# Side-chain edits at a nanobody interface with FliS

The site on FliS, a flagellar export chaperone from Gammaproteobacteria, posed a problem of mixed chemistry: a binder had to cover aliphatic and aromatic side chains on a helical surface while accommodating the polar and acidic residues among them. All structures and outcomes here were computed, and none was measured experimentally.

Target sequence: MLIAGAQDRIAEARGAMERQQVARQGELVGKAISIVDNLRVSLDHSKGGELAGNLGDLYDYMQRRLVEANATSDPAILAEVHGLLGTVREGWEAIPAEFRHSAT

Starting nanobody: QVQLVESGGGSVQAGGSLRLSCAASGNTGSIFAAGWFRQAPGKEREGVAALNVGGDRTYYADSVKGRFTVSLDNAKNTVYLQMNSLKPEDTALYYCAAVYFIRRPGRPYPRLSNYWGQGTQVTVSA

Backbone model:
């Protein structure tokens, strides 16, 4: 849910960037950064150990890249973060999604 | 380079048990998600059991619920499938698939990487 929302904002920001709508680009990138920050602050480091640390580092990286993408108007950086979110989403959903059909 | 290696397959009689293992070689990363799949001759591949370590959930196909258990040994980064009360219809090639966090030199963050094993045969005779 949150991951898909971040991906949607990034896709919208890419469209705004292509149309040179700098103010809208910044708004959409800002929303994506906020969603990723919510993912980061929701991590339970007391239970997750190495996994929570790894996700936290990945989310921190995504936020830094989103800031750079907006500052440079570089759509390749947006594509990078969109892909990283896709991989995290796949880890939460793709293997379990296949099994949700079978197990439900 | 990371490789998933399944082990523990073999032949047993109906009602028997086997424990499959799936471990990454040459990798000290952590598992994010993992699953077991199987394919019998002439049939489509089907999901058998999975765990989502990020979500702390497990899933089972209806045909194996109550008989199979998927688990994780975090210290060994090894995923297991305990198969009890085996039936001839459980005969198949069993695959492991996993998503790992892997840290590599010169990278600013750990990477998520998907891996598949080559499979281990399980044969259950009547």
């Amino acid at each position: 849910m949150l991951i898909a929302g971040a991906q949607d904002r990034i896709a919208e920001a890419r469209g705004a960037m292509e149309r040179q709508q700098v103010a809208r680009q910044g708004e959409l990138v800002g929303k994506a950064i906020s969603i990723v920050d919510n993912l980061r602050v929701s991590l339970d480091h007391s239970k997750g150990g190495e996994l929570a640390g790894n996700l936290g580092d990945l989310y921190d990286y995504m936020q830094r890249r989103l800031v750079e993408a907006n500052a440079t108007s570089d759509p390749a950086i947006l594509a990078e973060v969109h892909g990283l979110l896709g991989t995290v989403r796949e880890g939460w959903e793709a293997i379990p999604a296949e099994f949700r059909h079978s197990a439900t | 380079q990371v490789q998933l290696v399944e082990s523990g397959g073999g032949s047993v009689q109906a009602g028997g048990s086997l424990r499959l293992s799936c471990a990454a070689s040459g990798n000290t990363g952590s598992i994010f998600a993992a699953g077991w799949f199987r394919q019998a001759p002439g049939k489509e591949r089907e999901g058998v059991a999975a765990l989502n370590v990020g979500g702390d959930r497990t899933y089972y196909a209806d045909s194996v619920k109550g008989r199979f258990t998927v688990s994780l040994d975090n210290a060994k980064n090894t995923v297991y499938l305990q198969m009890n009360s085996l039936k001839p219809e459980d005969t198949a090639l069993y695959y492991c698939a996993a998503v790992y966090f892997i840290r590599r030199p010169g990278r600013p963050y750990p990477r998520l990487s998907n891996y598949w094993g080559q499979g281990t045969q399980v044969t259950v005779s009547a």

Numbering is sequential along each chain and follows no antibody scheme. In the starting model, the binder's CDR3 loop lay against target L58, Y61 and L84, CDR1 and CDR2 met target W92, and CDR2 and the framework covered target F99. Each trial edited the best design so far, termed the working design, and was compared with it.

## Trial 1: V99T

In the model, V99T in CDR3 rendered the binder about as sticky toward the target as before. V99 had made no steady target contact, and the similarly sized but more polar threonine only grazed target I95, so little appeared to be at stake in this pose. The edit was not kept.

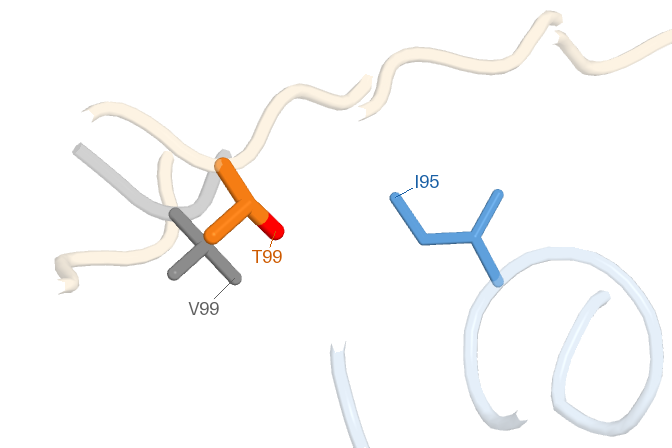
V99T beside target I95, with the old side chain gray, the new one orange and the target blue. Here and below, any dashes link polar atoms that lie close in one sampled model; some don't hold up in repeat predictions, and the text doesn't count them.

## Trial 2: F32A, A33S and G55D

F32A and A33S in CDR1, with G55D in CDR2, were predicted to stabilize the complex greatly. F32 had spread across target L51, L55, V88, G91 and W92, whereas alanine retained only G91 and W92. A33 had merely brushed target G91, but serine hydrogen-bonded to the target backbone at G91 and I95 and packed against W92 and I95. G55 had skimmed target W92, and aspartate found no steady partner.

The pose shifted, bringing binder F37 onto target I95 and binder V99 onto target A94. A smaller residue 32 may have let serine reach the backbone, although this trial did not separate the edits. All three entered the working design.

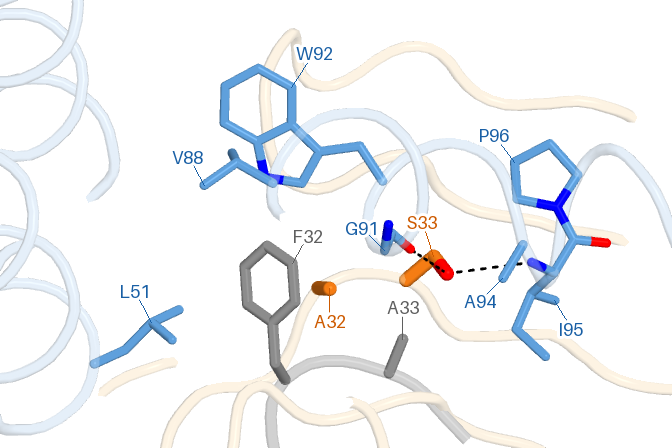
F32A and A33S with target residues including G91, W92 and I95.

## Trial 3: G29N

With G29N in CDR1, predicted binding was about the same as for the working design. Glycine and asparagine alike only brushed target N54, suggesting that the added amide found no useful partner. Despite small contact changes elsewhere, the working design kept G29.

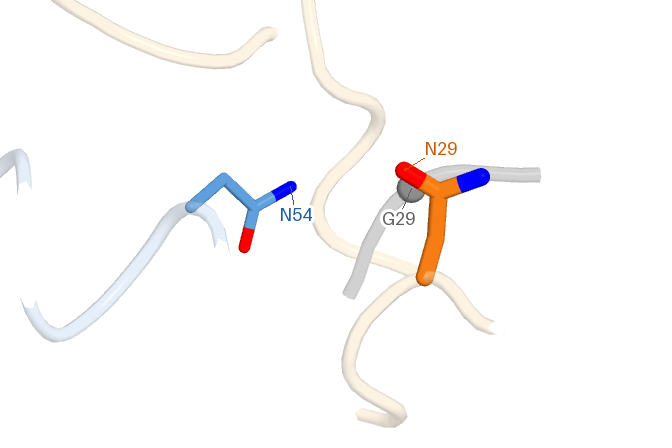
G29N beside target N54.

## Trial 4: I31V, Y59W and V99L

The combination of I31V in CDR1, Y59W in CDR2 and V99L in CDR3 hurt predicted binding severely. Beforehand, I31 had grazed target L51, Y59 had rested on target P96 and F99, and V99 had lain against target A94 and I95. The variant could not be placed reliably and was discarded. Larger side chains at binder positions 59 and 99 may have crowded existing contacts, but no single edit could be blamed.

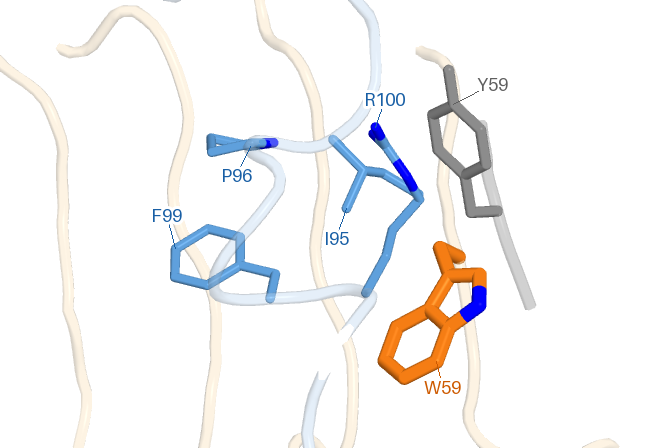
Y59W with target I95, P96, F99 and R100.

## Trial 5: S33N, L112Y and N114K

Predicted affinity for the variant with S33N in CDR1 and L112Y and N114K in CDR3 fell sharply. Asparagine kept serine's hydrogen bond to the backbone of target G91 but lost that to I95. L112 had contacted target T87, E90 and G91, while tyrosine met V88 and G91. Lysine replaced a faint contact with target I95 by a salt bridge to E98. That charge pair apparently did not offset the disturbed hydrogen bonding and packing, and none of the edits was retained.

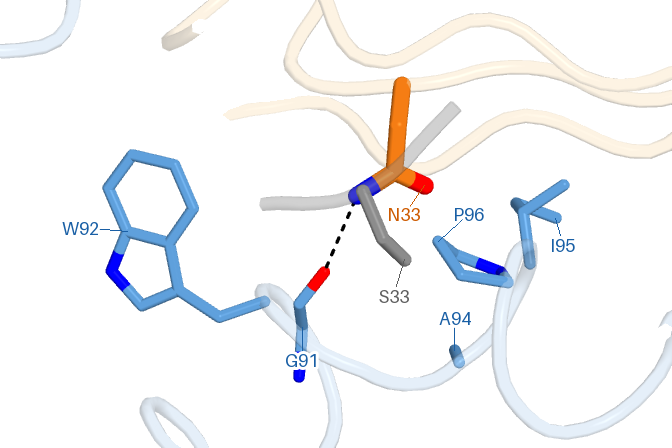
S33N with target G91, W92, A94, I95 and P96.

## Trial 6: N52F

N52F in CDR2 rendered the modelled binder far less sticky toward the target. N52 had packed against target W92 and hydrogen-bonded to E93, and the variant had no dependable pose. Phenylalanine cannot form that bond, and its ring may also have been too large for the space. Asparagine was kept.

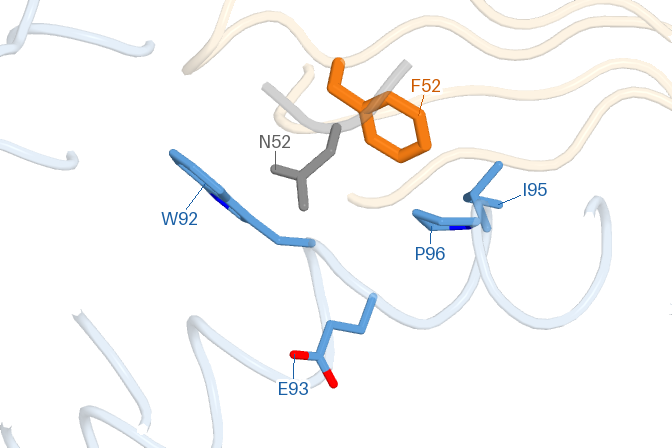
N52F with target W92, E93, I95 and P96.

## Trial 7: P110V

P110V in CDR3 was predicted to stabilize the complex. Proline had contacted target L58, and valine held that contact while also reaching T87, although the neighboring binder Y109 lost its packing on target L84. The branched side chain probably covered this largely nonpolar patch better, and removing the proline ring may have relaxed the loop. The edit was carried forward.

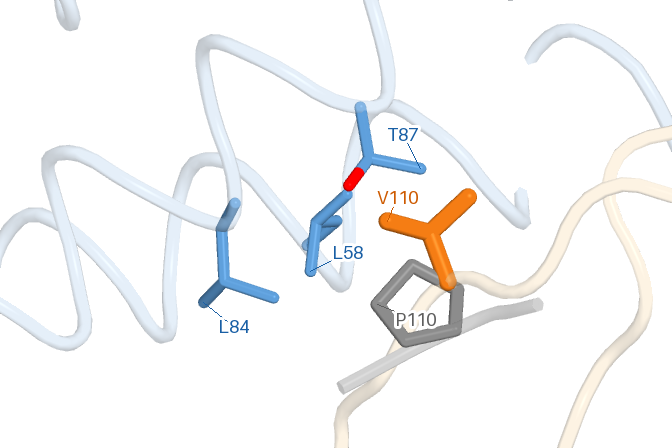
P110V with target L58, L84 and T87.

## Trial 8: V110F

With V110F at the same CDR3 position, computed binding was stronger than for the working design. Phenylalanine gave up target T87 but extended across N54, L55 and L58. Binder F101 exchanged target L55 for L51, while binder V53 gained target W92 and binder Y109 gained packing on target Y61. The ring plausibly buried the target's leucines more fully than valine had. F110 joined the working design.

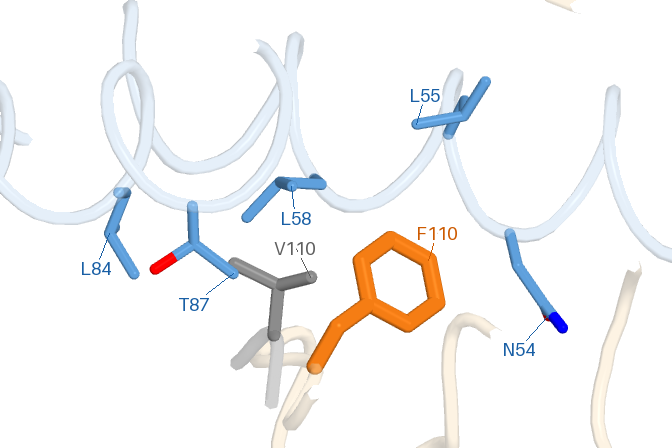
V110F with target N54, L55, L58, L84 and T87.

## Trial 9: A32F, N52F and F101L

Together, A32F in CDR1, N52F in CDR2 and F101L in CDR3 greatly hurt predicted binding. Each original residue had packed against target W92, with F101 also covering target L51, V88 and G91. No trustworthy pose emerged, and the variant was dropped. N52F had already been very damaging alone, so the result said little about the other edits.

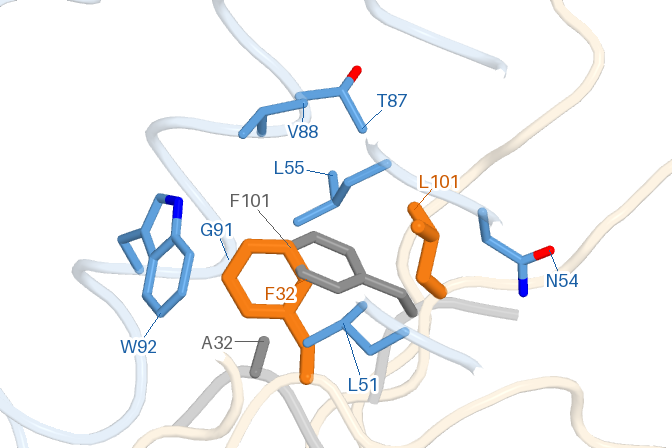
F101L and A32F with target residues including L51, V88, G91 and W92.

## Trial 10: A32F

Predicted affinity for the variant carrying only A32F in CDR1 dropped steeply. The restored phenylalanine added target L51, L55 and V88 to alanine's contacts with G91 and W92. However, binder S33 lost its hydrogen bond to the backbone of target I95, and binder V99 left target A94. The ring seemed to prop the binder away from that stretch of helix, at a cost greater than the extra packing repaid. Alanine stayed.

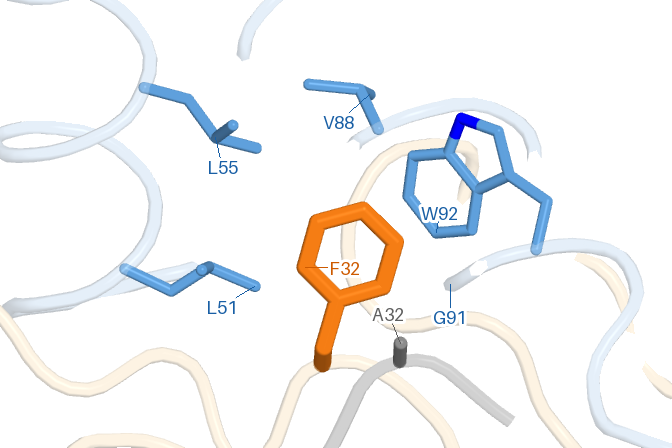
A32F with target L51, L55, V88, G91 and W92.

## Trial 11: G54L

In the prediction, G54L in CDR2 made the binder much less sticky toward the target. Glycine had only skimmed target W92. Leucine packed against it, but binder V53 lost its own contact there and binder A50 lost target I95. The added bulk, or the loss of glycine's backbone freedom, may have displaced the loop. The edit was rejected.

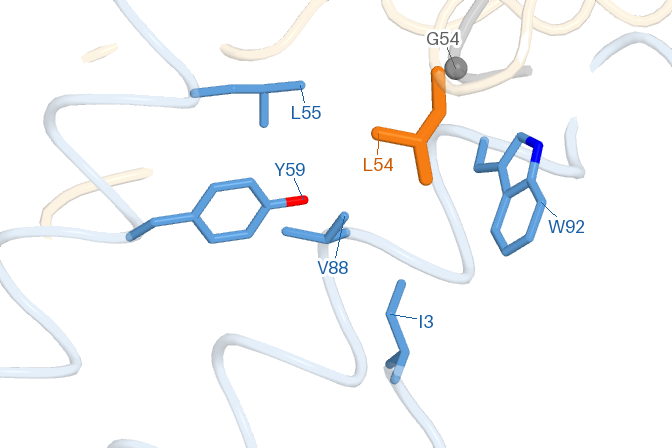
G54L with target I3, L55, Y59, V88 and W92.

## Trial 12: F110N

F110N in CDR3 destabilized the modelled complex. Where phenylalanine had packed against target N54, L55 and L58, asparagine made only glancing contact with these and T87. The contacts that binder V53, F101 and Y109 had gained in trial 8 also disappeared. As with proline and valine, the result suggested that this position rewarded nonpolar coverage. F110 was retained.

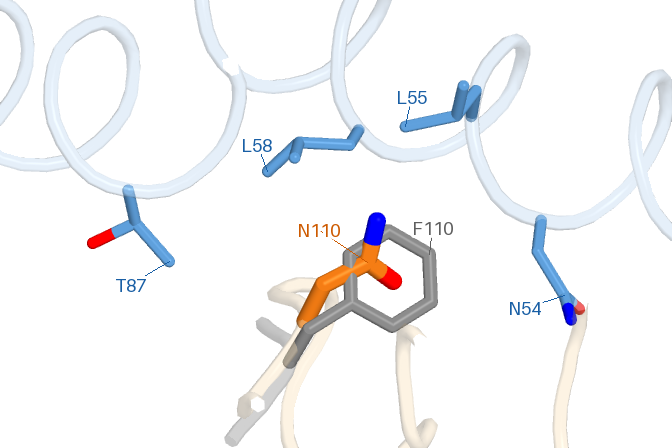
F110N with target N54, L55, L58 and T87.

## Trial 13: N52G, D56Y and Y109F

With N52G and D56Y in CDR2 and Y109F in CDR3, predicted binding was far weaker than for the working design. Glycine lost the hydrogen bond to target E93 and only grazed W92 and P96. Binder residue 56 had no steady target contact before or after. F109 still packed against target Y61 and L84 but, lacking the hydroxyl, no longer hydrogen-bonded to Y61 and E80. The lost polar contacts were a likely cause, though their shares were unresolved. The variant was set aside.

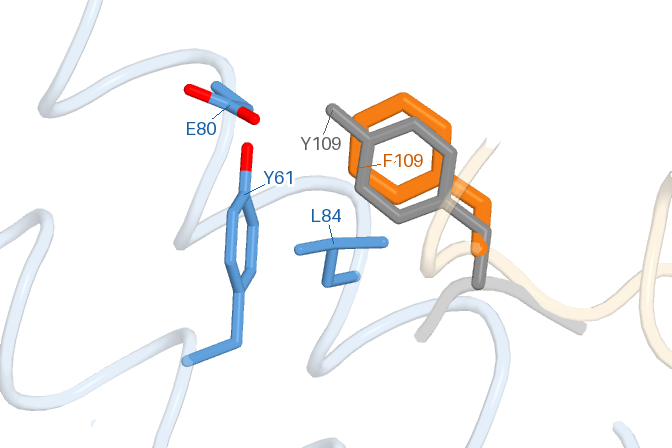
Y109F with target Y61, E80 and L84.

## Trial 14: F101L

The F101L edit in CDR3 hurt predicted binding. Phenylalanine had lain against target L51, V88, G91 and W92, whereas leucine only brushed L55, L58 and T87. Nearby, binder R103 lost its hydrogen bond and packing with target N54. Hydrophobicity alone therefore seemed insufficient without the reach and flat face of the ring, and F101 stayed.

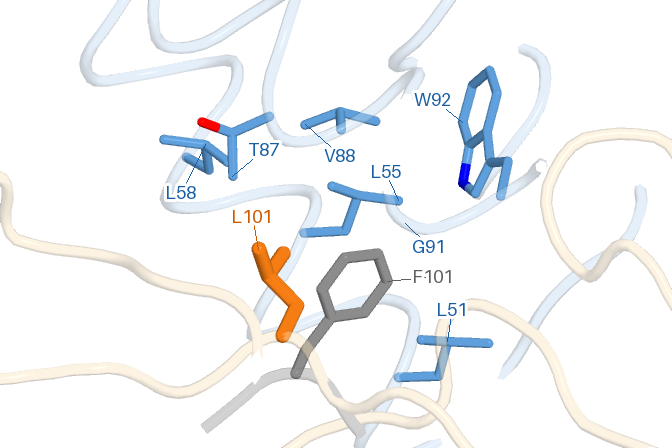
F101L with target residues including L51, L55, V88 and W92.

## Trial 15: A50Y

Computed affinity for the A50Y variant, edited in CDR2, went down sharply. Alanine's methyl group had sat against target I95 and F99, and with tyrosine the binder could not be positioned with confidence. A site already in contact through so short a side chain probably had no room for a ring. The edit was not adopted.

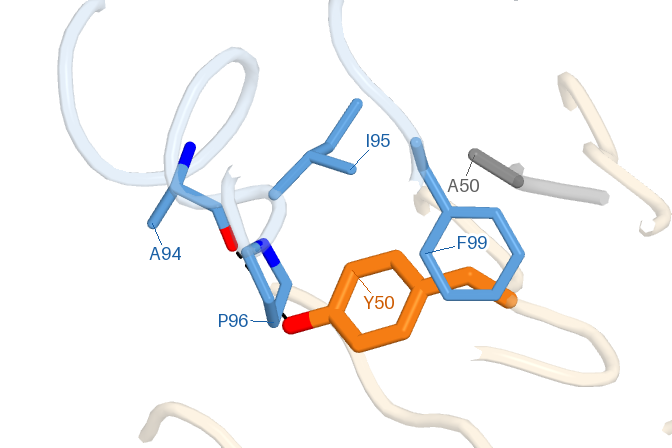
A50Y with target A94, I95, P96 and F99.

## Trial 16: A32W

A32W in CDR1 was predicted to leave the binder far less sticky toward the target. Like phenylalanine, tryptophan reached beyond target G91 and W92 to L51, L55 and V88, and it also hydrogen-bonded to the G91 backbone. Yet binder S33 lost its bonds to the target backbone at G91 and I95, and binder F37 lost target I95. Bulk here again appeared to unseat the adjacent serine, and alanine was kept.

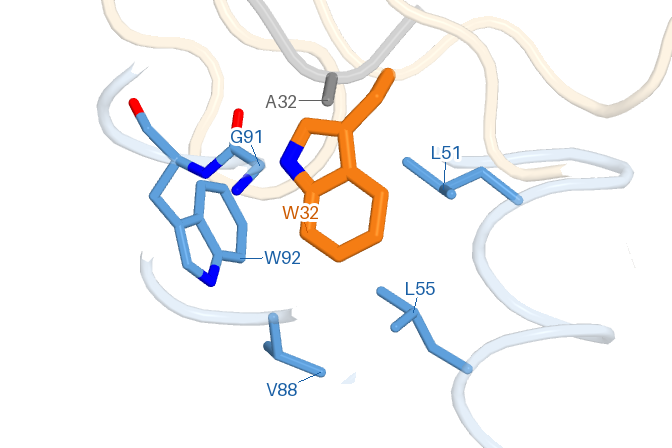
A32W with target L51, L55, V88, G91 and W92.

## Trial 17: N52Y, V99D and R103S

N52Y in CDR2, with V99D and R103S in CDR3, was predicted to destabilize the complex greatly. N52 had engaged target W92 and E93, V99 had rested on target A94 and I95, and R103 had formed a hydrogen bond to target N54 and a salt bridge with D57. No reliable pose was obtained. A bulky ring, a charge against a nonpolar patch and a lost salt bridge could each have contributed. The edits were discarded.

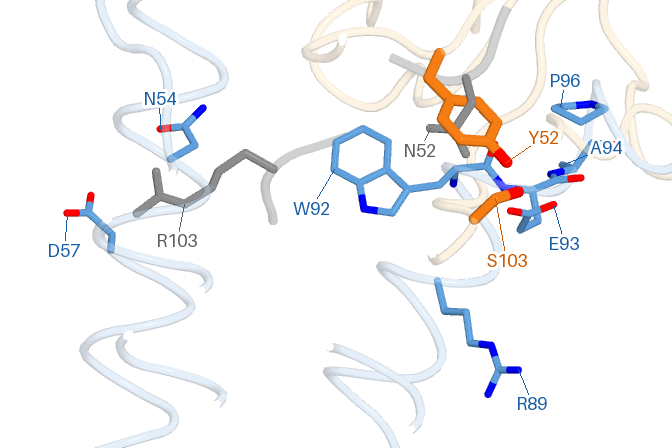
R103S and N52Y, laid onto the working design's pose, with target residues including N54, D57, W92 and E93.

## Final design: F32A, A33S, G55D and P110F

The best design overall came from trial 8. It was predicted to bind far better than the starting nanobody, and its interface was modelled with confidence.

Final sequence: QVQLVESGGGSVQAGGSLRLSCAASGNTGSIASAGWFRQAPGKEREGVAALNVGDDRTYYADSVKGRFTVSLDNAKNTVYLQMNSLKPEDTALYYCAAVYFIRRPGRPYFRLSNYWGQGTQVTVSA

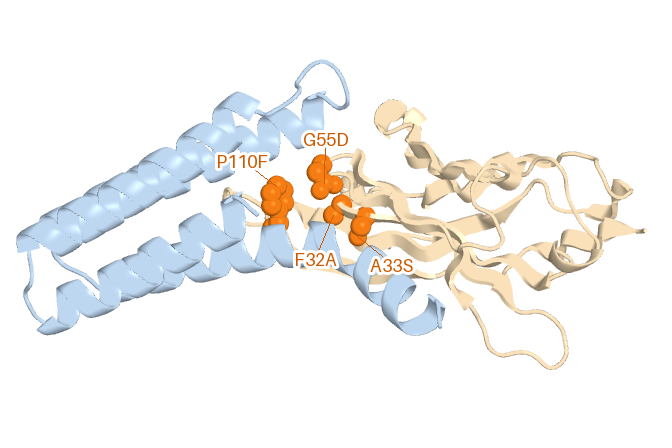
The final complex, with the target pale blue, the binder pale orange and the side chains changed by F32A, A33S, G55D and P110F as orange spheres.

## What the predictions favored for FliS

Along target G91 to F99, the predictions favored small binder residues that allowed a close approach: alanine at 32 and 50, glycine at 54, and a serine at 33 that hydrogen-bonded to the target backbone. Binder F37, Y59 and V99 supplied the surrounding nonpolar packing. Near target L51, L55 and L58, aromatic bulk was preferred, with phenylalanine the best residue tried at binder positions 101 and 110.

The favored design also paired binder N52 with target E93, binder R103 with target N54 and D57, and binder Y109 with target Y61 and E80. Support for binder S33, R103 and Y109 came only from combined edits, and binder D55 had no demonstrated role.

The predictions argued against rings at binder positions 32, 50 and 52, leucine at 54, and smaller replacements for F101 or F110. Extra contacts at an edited residue did not improve predicted binding when they came at the expense of the binder's hydrogen bonds to the target backbone.